Substitutions in a minibinder against Rhizobium adenosylmethionine decarboxylase

The target is adenosylmethionine decarboxylase from Rhizobium, possibly a single domain of it.

Target sequence: MDMWDAENTGNAEAIEAAVAQAVHDCRATMLESSYRKYSEDGGVTGFAILAESHICVNTWHEERMVAIDVFFCGSLDPYASITALRDVFRPSRIDISEHKRLLGTRITHPNIVEAL

Starting minibinder sequence: GSSSASFTITVVQDEDKVSPKLRKSAFDLLRKGKGNVEVGPDGSYVARNLTDEQLDDFLEVQGYLRRMNYAESPEEYAELKRQLKEYLKEKNQ

Here is the predicted structure of the unmutated complex.
């Protein structure tokens, strides 16, 4: 008899493994991580500290909701993290947003020519 | 019952060779009247209610746009843009 945890929103071990795979898929370097389940029926809060980057995961087990923050600096592709995370949670609905931070800082790169 | 996931991608300011107009055009061609992608003047965006198939297509388009943003030459940028246009044409058939 096979039983599947189709949501995994309370499964800290599965979430940790999925984040590790997501970090590998981004070709990022994991420095450390920590995952905490607040209560037996509670969700999981976890984070992975990467070289110059991080991933945070929060789940709400009864609501079957997941919030994931992927914060990248530099040239690595944060979107490569999504497949492993989609696979562990198997959501029926996915919202994605991208926010640009520190826009307008003094980056003197030759190809920053807005008037093109 | 269903479950949902919300992904927030935060990018510290990078060079952005891909204009917000180009990004919006690509996403508009990809979405057929469902939960349109809203793109801000700085190129930030929100894409809502993606199915698994729509997510895969969205990630493919994102891949092209990101590679264009980090293209090392105008020739590479132009080739990636042609490939993106061909991908979107095939998906709209």
């Amino acid at each position: 008899m096979d039983m599947w945890d189709a949501e995994n929103t309370g499964n800290a071990e599965a979430i940790e493994a999925a984040v590790a795979q997501a970090v590998h898929d981004c070709r990022a370097t994991m420095l450390e991580s920590s995952y905490r389940k607040y209560s037996e029926d509670g969700g999981v809060t976890g984070f992975a500290i990467l070289a110059e980057s991080h991933i945070c995961v929060n789940t709400w087990h009864e609501e079957r909701m997941v919030a994931i923050d992927v914060f990248f600096c530099g040239s690595l592709d944060p979107y490569a993290s999504i497949t492993a995370l989609r696979d562990v949670f198997r959501p029926s609905r996915i919202d994605i947003s991208e926010h640009k931070r520190l826009l307008g800082t003094r980056i003197t790169h030759p190809n920053i020519v807005e008037a093109l | 019952g269903s479950s949902s996931a919300s992904f927030t991608i935060t990018v510290v300011q990078d060079e952005d060779k891909v204009s917000p107009k180009l990004r919006k055009s690509a996403f508009d061609l990809l979405r057929k009247g469902k939960g349109n992608v809203e793109v801000g003047p700085d190129g930030s965006y929100v894409a809502r209610n993606l199915t698994d198939e729509q997510l895969d297509d969205f990630l493919e388009v994102q891949g092209y746009l990101r590679r264009m943003n980090y293209a090392e030459s105008p020739e590479e940028y132009a080739e990636l843009k042609r490939q993106l246009k061909e991908y979107l044409k095939e998906k709209n058939q």

All structures and binding effects described here are computed predictions, not measurements.

Mutant 1. E15R, in a binder loop, leaves predicted affinity about the same. Neither glutamate nor arginine holds a steady contact with the target, which probably explains why reversing the charge matters so little. The starting design remains the baseline.

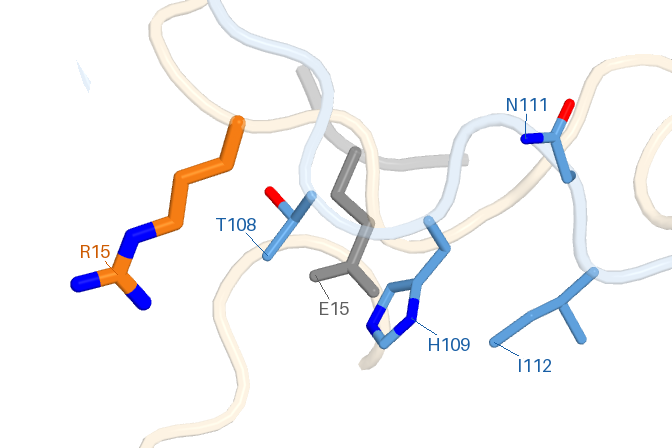
E15R near target T108, H109, N111 and I112, with the old side chain gray, the new one orange and target residues blue. Dashes in these pictures mark polar contacts in a single prediction; the discussion ignores those that don't recur across predictions.

Mutant 2. With V11Q, in the binder's first strand, predicted affinity is essentially unchanged. The side chain trades contact with target E98 for target P78, while the backbone keeps its hydrogen bonds to target H99 and R101. Strand pairing seems to matter more here than the choice between these side chains. The baseline keeps valine.

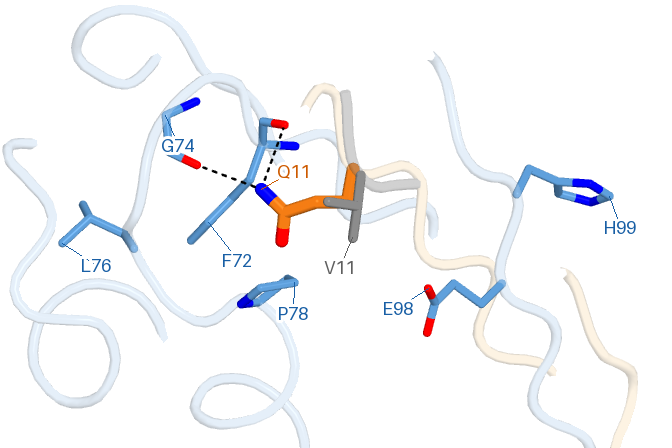
V11Q with target F72, P78, E98 and H99.

Mutant 3. G43A, in the binder's third strand, increases predicted affinity. Glycine only grazes target K100, and alanine grazes target E98 as well, so the contacts explain little. Alanine restricts the backbone more than glycine and may steady this strand. The mutant becomes the baseline.

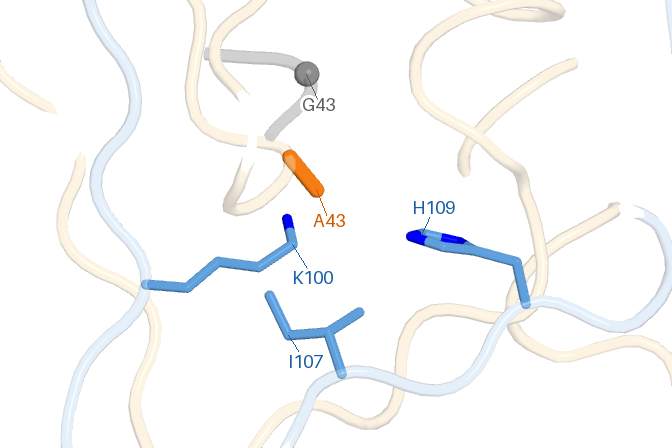
G43A beside target K100, I107 and H109.

Mutant 4. D14T, in the loop after the binder's first strand, lowers predicted affinity. Aspartate forms a salt bridge with target K100. Threonine instead makes a backbone hydrogen bond to target G104 and rests against target T105 and I107, which apparently does not repay the lost charge pair and the contacts that disappear elsewhere. The substitution is dropped.

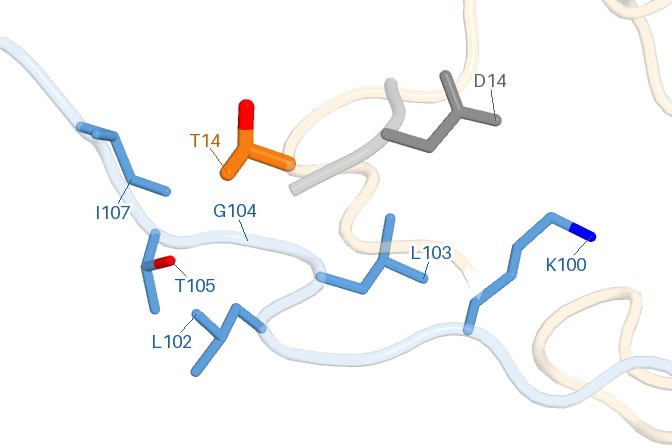
D14T among target K100, G104, T105 and I107.

Mutant 5. With D52F, in the binder's second helix, predicted affinity is higher. The salt bridge from aspartate to target R86 gives way to a ring lying against target R86 and R90, plus a backbone hydrogen bond to R86. Arginine offers an aliphatic stem and a flat charged group, both good partners for an aromatic ring, which may account for the gain. Binder R23 also acquires a salt bridge to target E98, and binder Q13 a hydrogen bond to target K100. D52F joins G43A in the baseline.

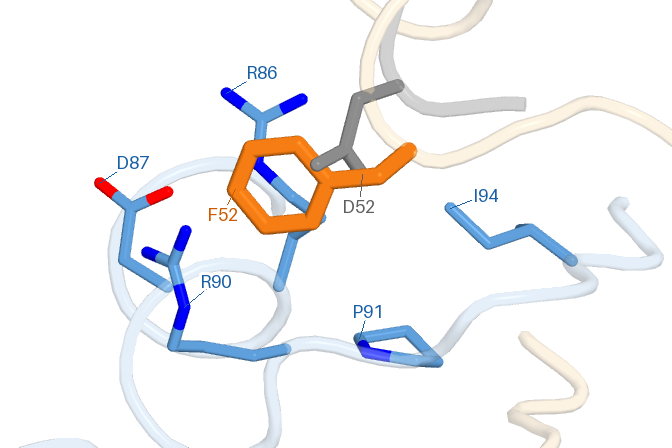
D52F with target R86, D87, R90 and I94.

Mutant 6. A5D, in the binder's first strand, decreases predicted affinity sharply. Alanine sits against target P91 and pairs its backbone with target R93 and D95. Aspartate does neither and merely brushes target D2 in an altered pose, while binder S3 loses its hydrogen bonds to target S92. A charged group probably cannot be accommodated at this snug site. The baseline is unchanged.

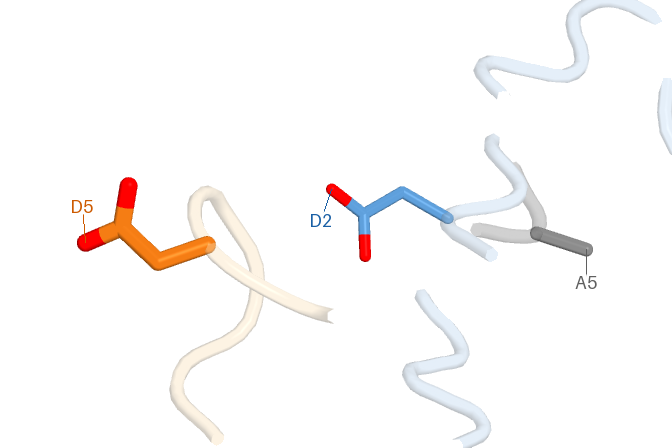
A5D near target D2, with the old binder laid onto the new pose.

Mutant 7. S6M, one position further along that strand, has little effect on predicted affinity. Both residues make backbone hydrogen bonds to target V66 and I68, and the longer methionine adds no contact. The position appears to contribute through its main chain, and serine stays.

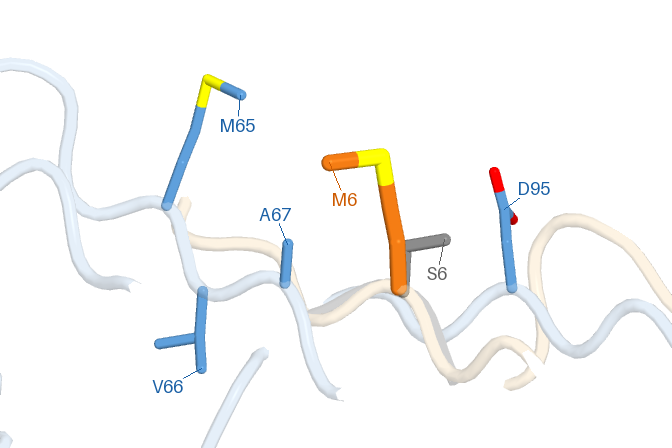
S6M alongside target M65, V66, A67 and D95.

Mutant 8. For K21E, in the binder's first helix, predicted affinity is lower. Lysine touches V113 and A115 in the target's C-terminal tail, whereas glutamate touches target I112. Binder S19 loses its hydrogen bond to target E114, and the links from binder Q13 and R23 to target K100 and E98 also go. A negative charge may sit poorly near the acidic E114 of the target. The baseline keeps lysine.

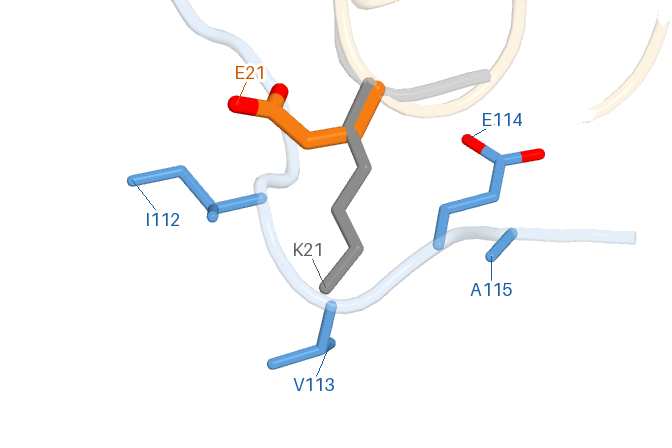
K21E next to target I112, V113, E114 and A115.

Mutant 9. S44P/R66K, in the binder's third strand and second helix respectively, gives much lower predicted affinity. Proline presses more closely on target E98 and H99 than serine does, but it lacks a backbone NH and generally suits strands poorly. Lysine still touches target D77 yet loses arginine's salt bridge to it, along with the hydrogen bond to the backbone of target S75. Either substitution could be responsible, and neither is kept.

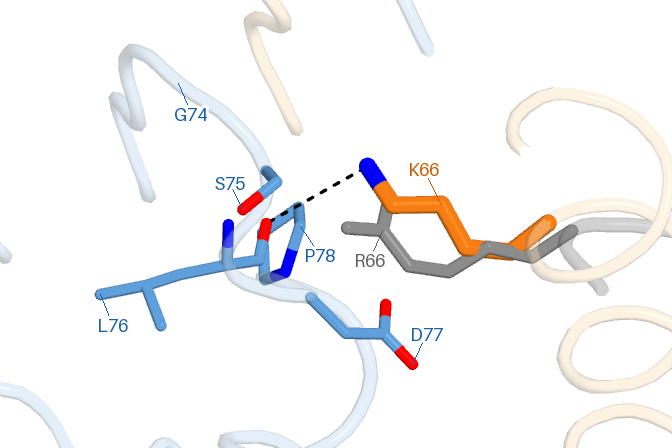
R66K with target S75, L76, D77 and P78.

Mutant 10. With S25E/Q62R, in the binder's first and second helices, predicted affinity increases. Binder position 25 exchanges contact with target A115 for a hydrogen bond to the backbone of target L116. Binder R62 preserves glutamine's contact with target Y79 and adds a salt bridge to target D77, an acid that binder R66 also engages. Both new interactions are plausible contributors, but their effects cannot be separated. The pair enters the baseline.

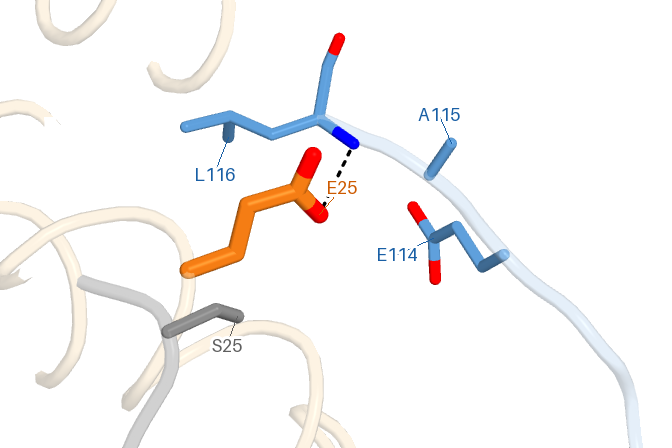
S25E beside target E114, A115 and L116.

Mutant 11. R48L, in the loop after the binder's third strand, causes a large decrease in predicted affinity. Arginine has only glancing contact with target I94 and D95, and leucine gains a backbone hydrogen bond to target I96, so local contacts do not explain the result. Along the first strand, binder S3, I9 and V11 lose contact with target R64, V70 and K100 respectively while other contacts form, suggesting a wider shift in fit. Arginine stays.

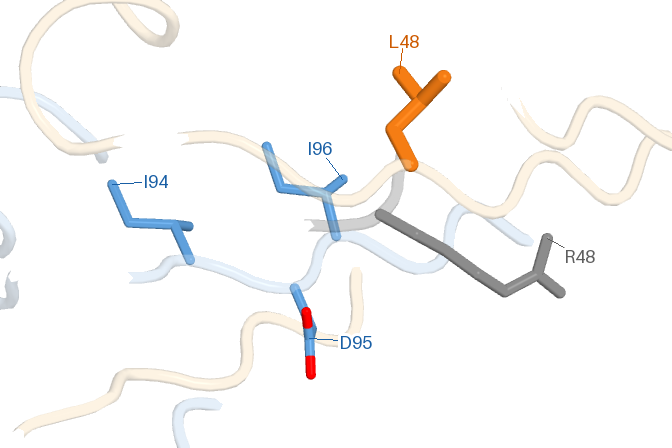
R48L near target I94, D95 and I96.

Mutant 12. K17R/K81R, in a binder loop and the third helix, lowers predicted affinity. Neither residue at binder position 17 holds a steady target contact. At position 81, arginine retains lysine's contacts with target A115 and L116 and reaches target V113, but loses the salt bridge to target E114. Binder Y77 loses its hydrogen bond to the same glutamate. These losses may be the cause, although K17R cannot be excluded. Both substitutions are dropped.

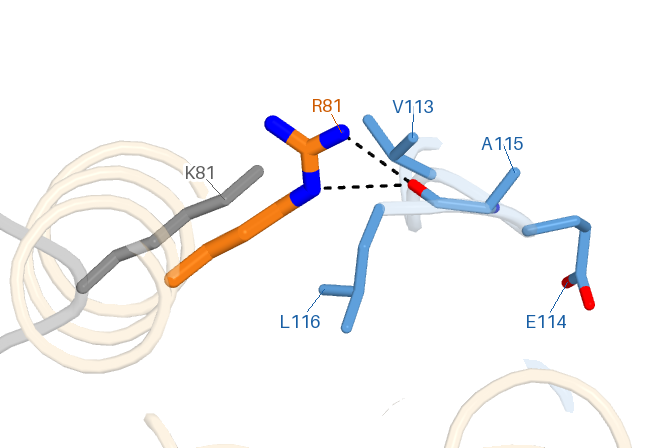
K81R with target V113, E114, A115 and L116.

Mutant 13. With A5S, in the binder's first strand, predicted affinity is far lower. As with aspartate, the contact with target P91 and the pairing with target R93 and D95 vanish, and binder S3 loses hydrogen bonds to target S92. Since serine is small and neutral, charge alone cannot explain both mutants. The site more likely needs a nonpolar group, and alanine remains.

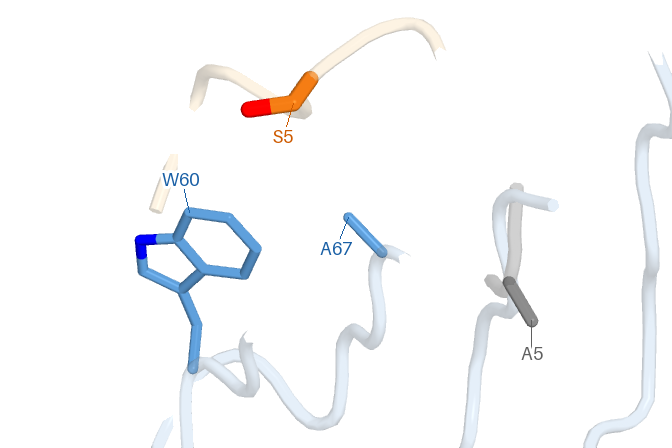
A5S near target W60 and A67, with the old binder laid onto the new pose.

Mutant 14. L55E/D56Y, both in the binder's second helix, greatly decreases predicted affinity. Leucine lies against target I82, R86 and I94. Glutamate gains a salt bridge to R86 but loses I82, while tyrosine gives up aspartate's salt bridge to R86 and finds no steady partner. Placing a charge on a hydrophobic patch is a likely cost, though either substitution may contribute. Neither is carried forward.

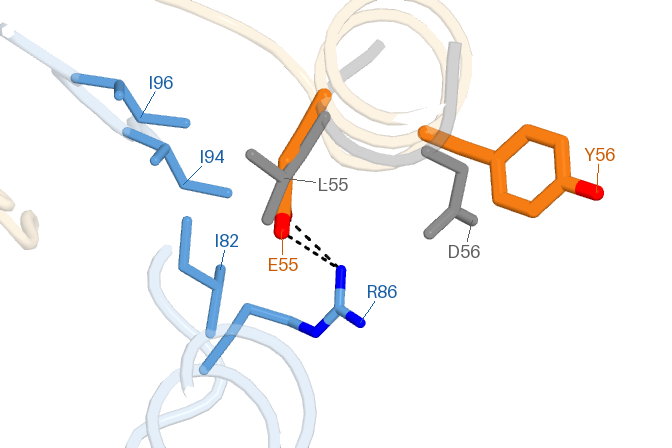
L55E/D56Y with target I82, R86, I94 and I96.

Mutant 15. For A47S, in the binder's third strand, predicted affinity is much lower. Backbone pairing with target I96 persists, and the contacts do not account for the drop. One possibility is that a hydroxyl is costly to shield from water beside the isoleucine. The baseline keeps alanine.

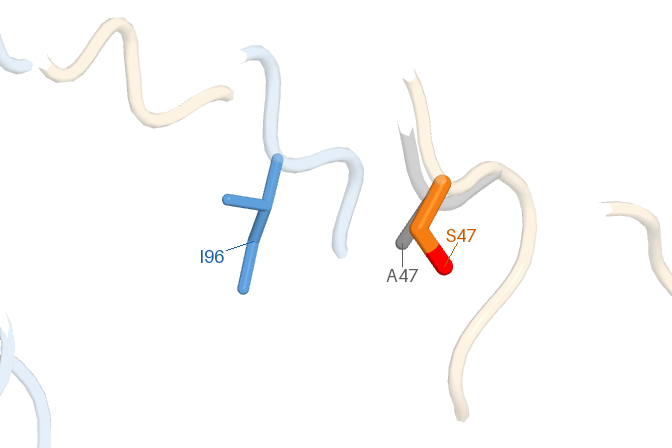
A47S next to target I96.

Mutant 16. L22F, in the binder's first helix, leaves predicted affinity roughly level. Leucine touches target E114 and L116, whereas phenylalanine has no steady contact, and binder Y77 and K81 also lose some of their hold on the target's tail. At least some tail contacts therefore seem dispensable. The substitution is not adopted.

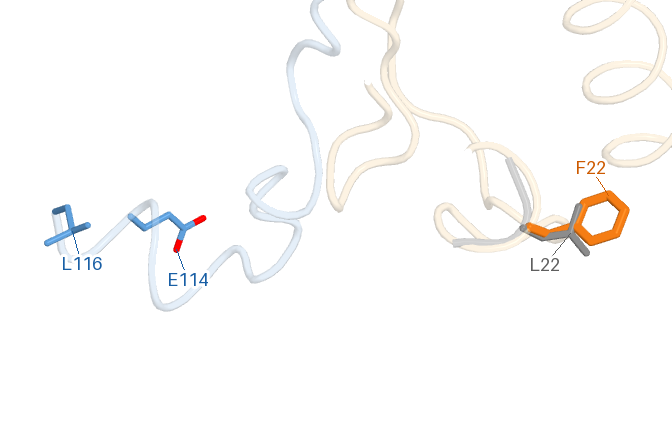
L22F beside target E114 and L116.

Mutant 17. With Y45R, in the binder's third strand, predicted affinity decreases steeply. Arginine keeps the backbone pairing with target E98 and adds a salt bridge to it, but also brings its positive charge close to target K100. Binder D42 loses its hydrogen bond to that lysine, and binder S44 its contact with target E98. Repulsion, or loss of an aromatic residue well suited to a strand, may outweigh the new charge pair. Tyrosine stays.

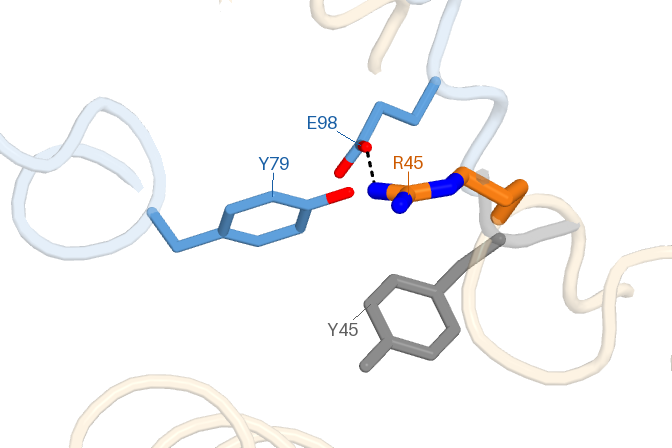
Y45R with target Y79 and E98.

The best design overall is S25E/G43A/D52F/Q62R, with a confidently modelled interface and far higher predicted affinity than the starting design.

Final sequence: GSSSASFTITVVQDEDKVSPKLRKEAFDLLRKGKGNVEVGPDASYVARNLTFEQLDDFLEVRGYLRRMNYAESPEEYAELKRQLKEYLKEKNQ

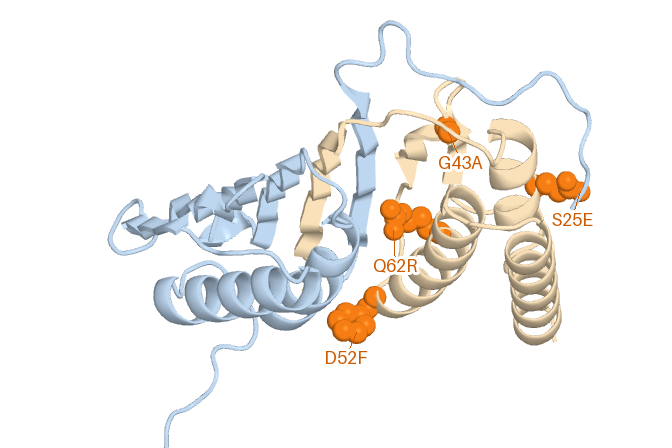
The final complex, with the target pale blue, the binder pale orange and the side chains of S25E/G43A/D52F/Q62R as orange spheres.

The predictions favor a binder built on strand pairing. Its first strand, from S3 to V11, runs between the target segments R64 to F72 and S92 to R101, with hydrophobic F7 and I9 against target residues including I68, V70, I82 and I96. Binder Y45, A47, N49 and L50 add backbone hydrogen bonds along target I94 to E98. Small, nonpolar alanine is favored at binder positions 5, 43 and 47, tyrosine over arginine at 45, and arginine over leucine at 48. Positions 6, 11, 15 and 22 tolerate the substitutions tried.

On the binder's second helix, the favored design places hydrophobic L55, F58 and L59 over target Y79, I82, I94 and I96, and aromatic F52 against target R86 and R90. Charge pairs flank this patch, with binder D56 meeting target R86 and binder R62 and R66 meeting target D77. Elsewhere the predictions favor keeping binder D14 and K21 and, less certainly because they change only in double mutants, S44, E25 and K81. They argue against polar side chains at binder positions 5 and 47, and probably against a charge at 55 or proline in the third strand. A new salt bridge is no guarantee of higher predicted affinity, particularly where it replaces hydrophobic contact or approaches a like charge.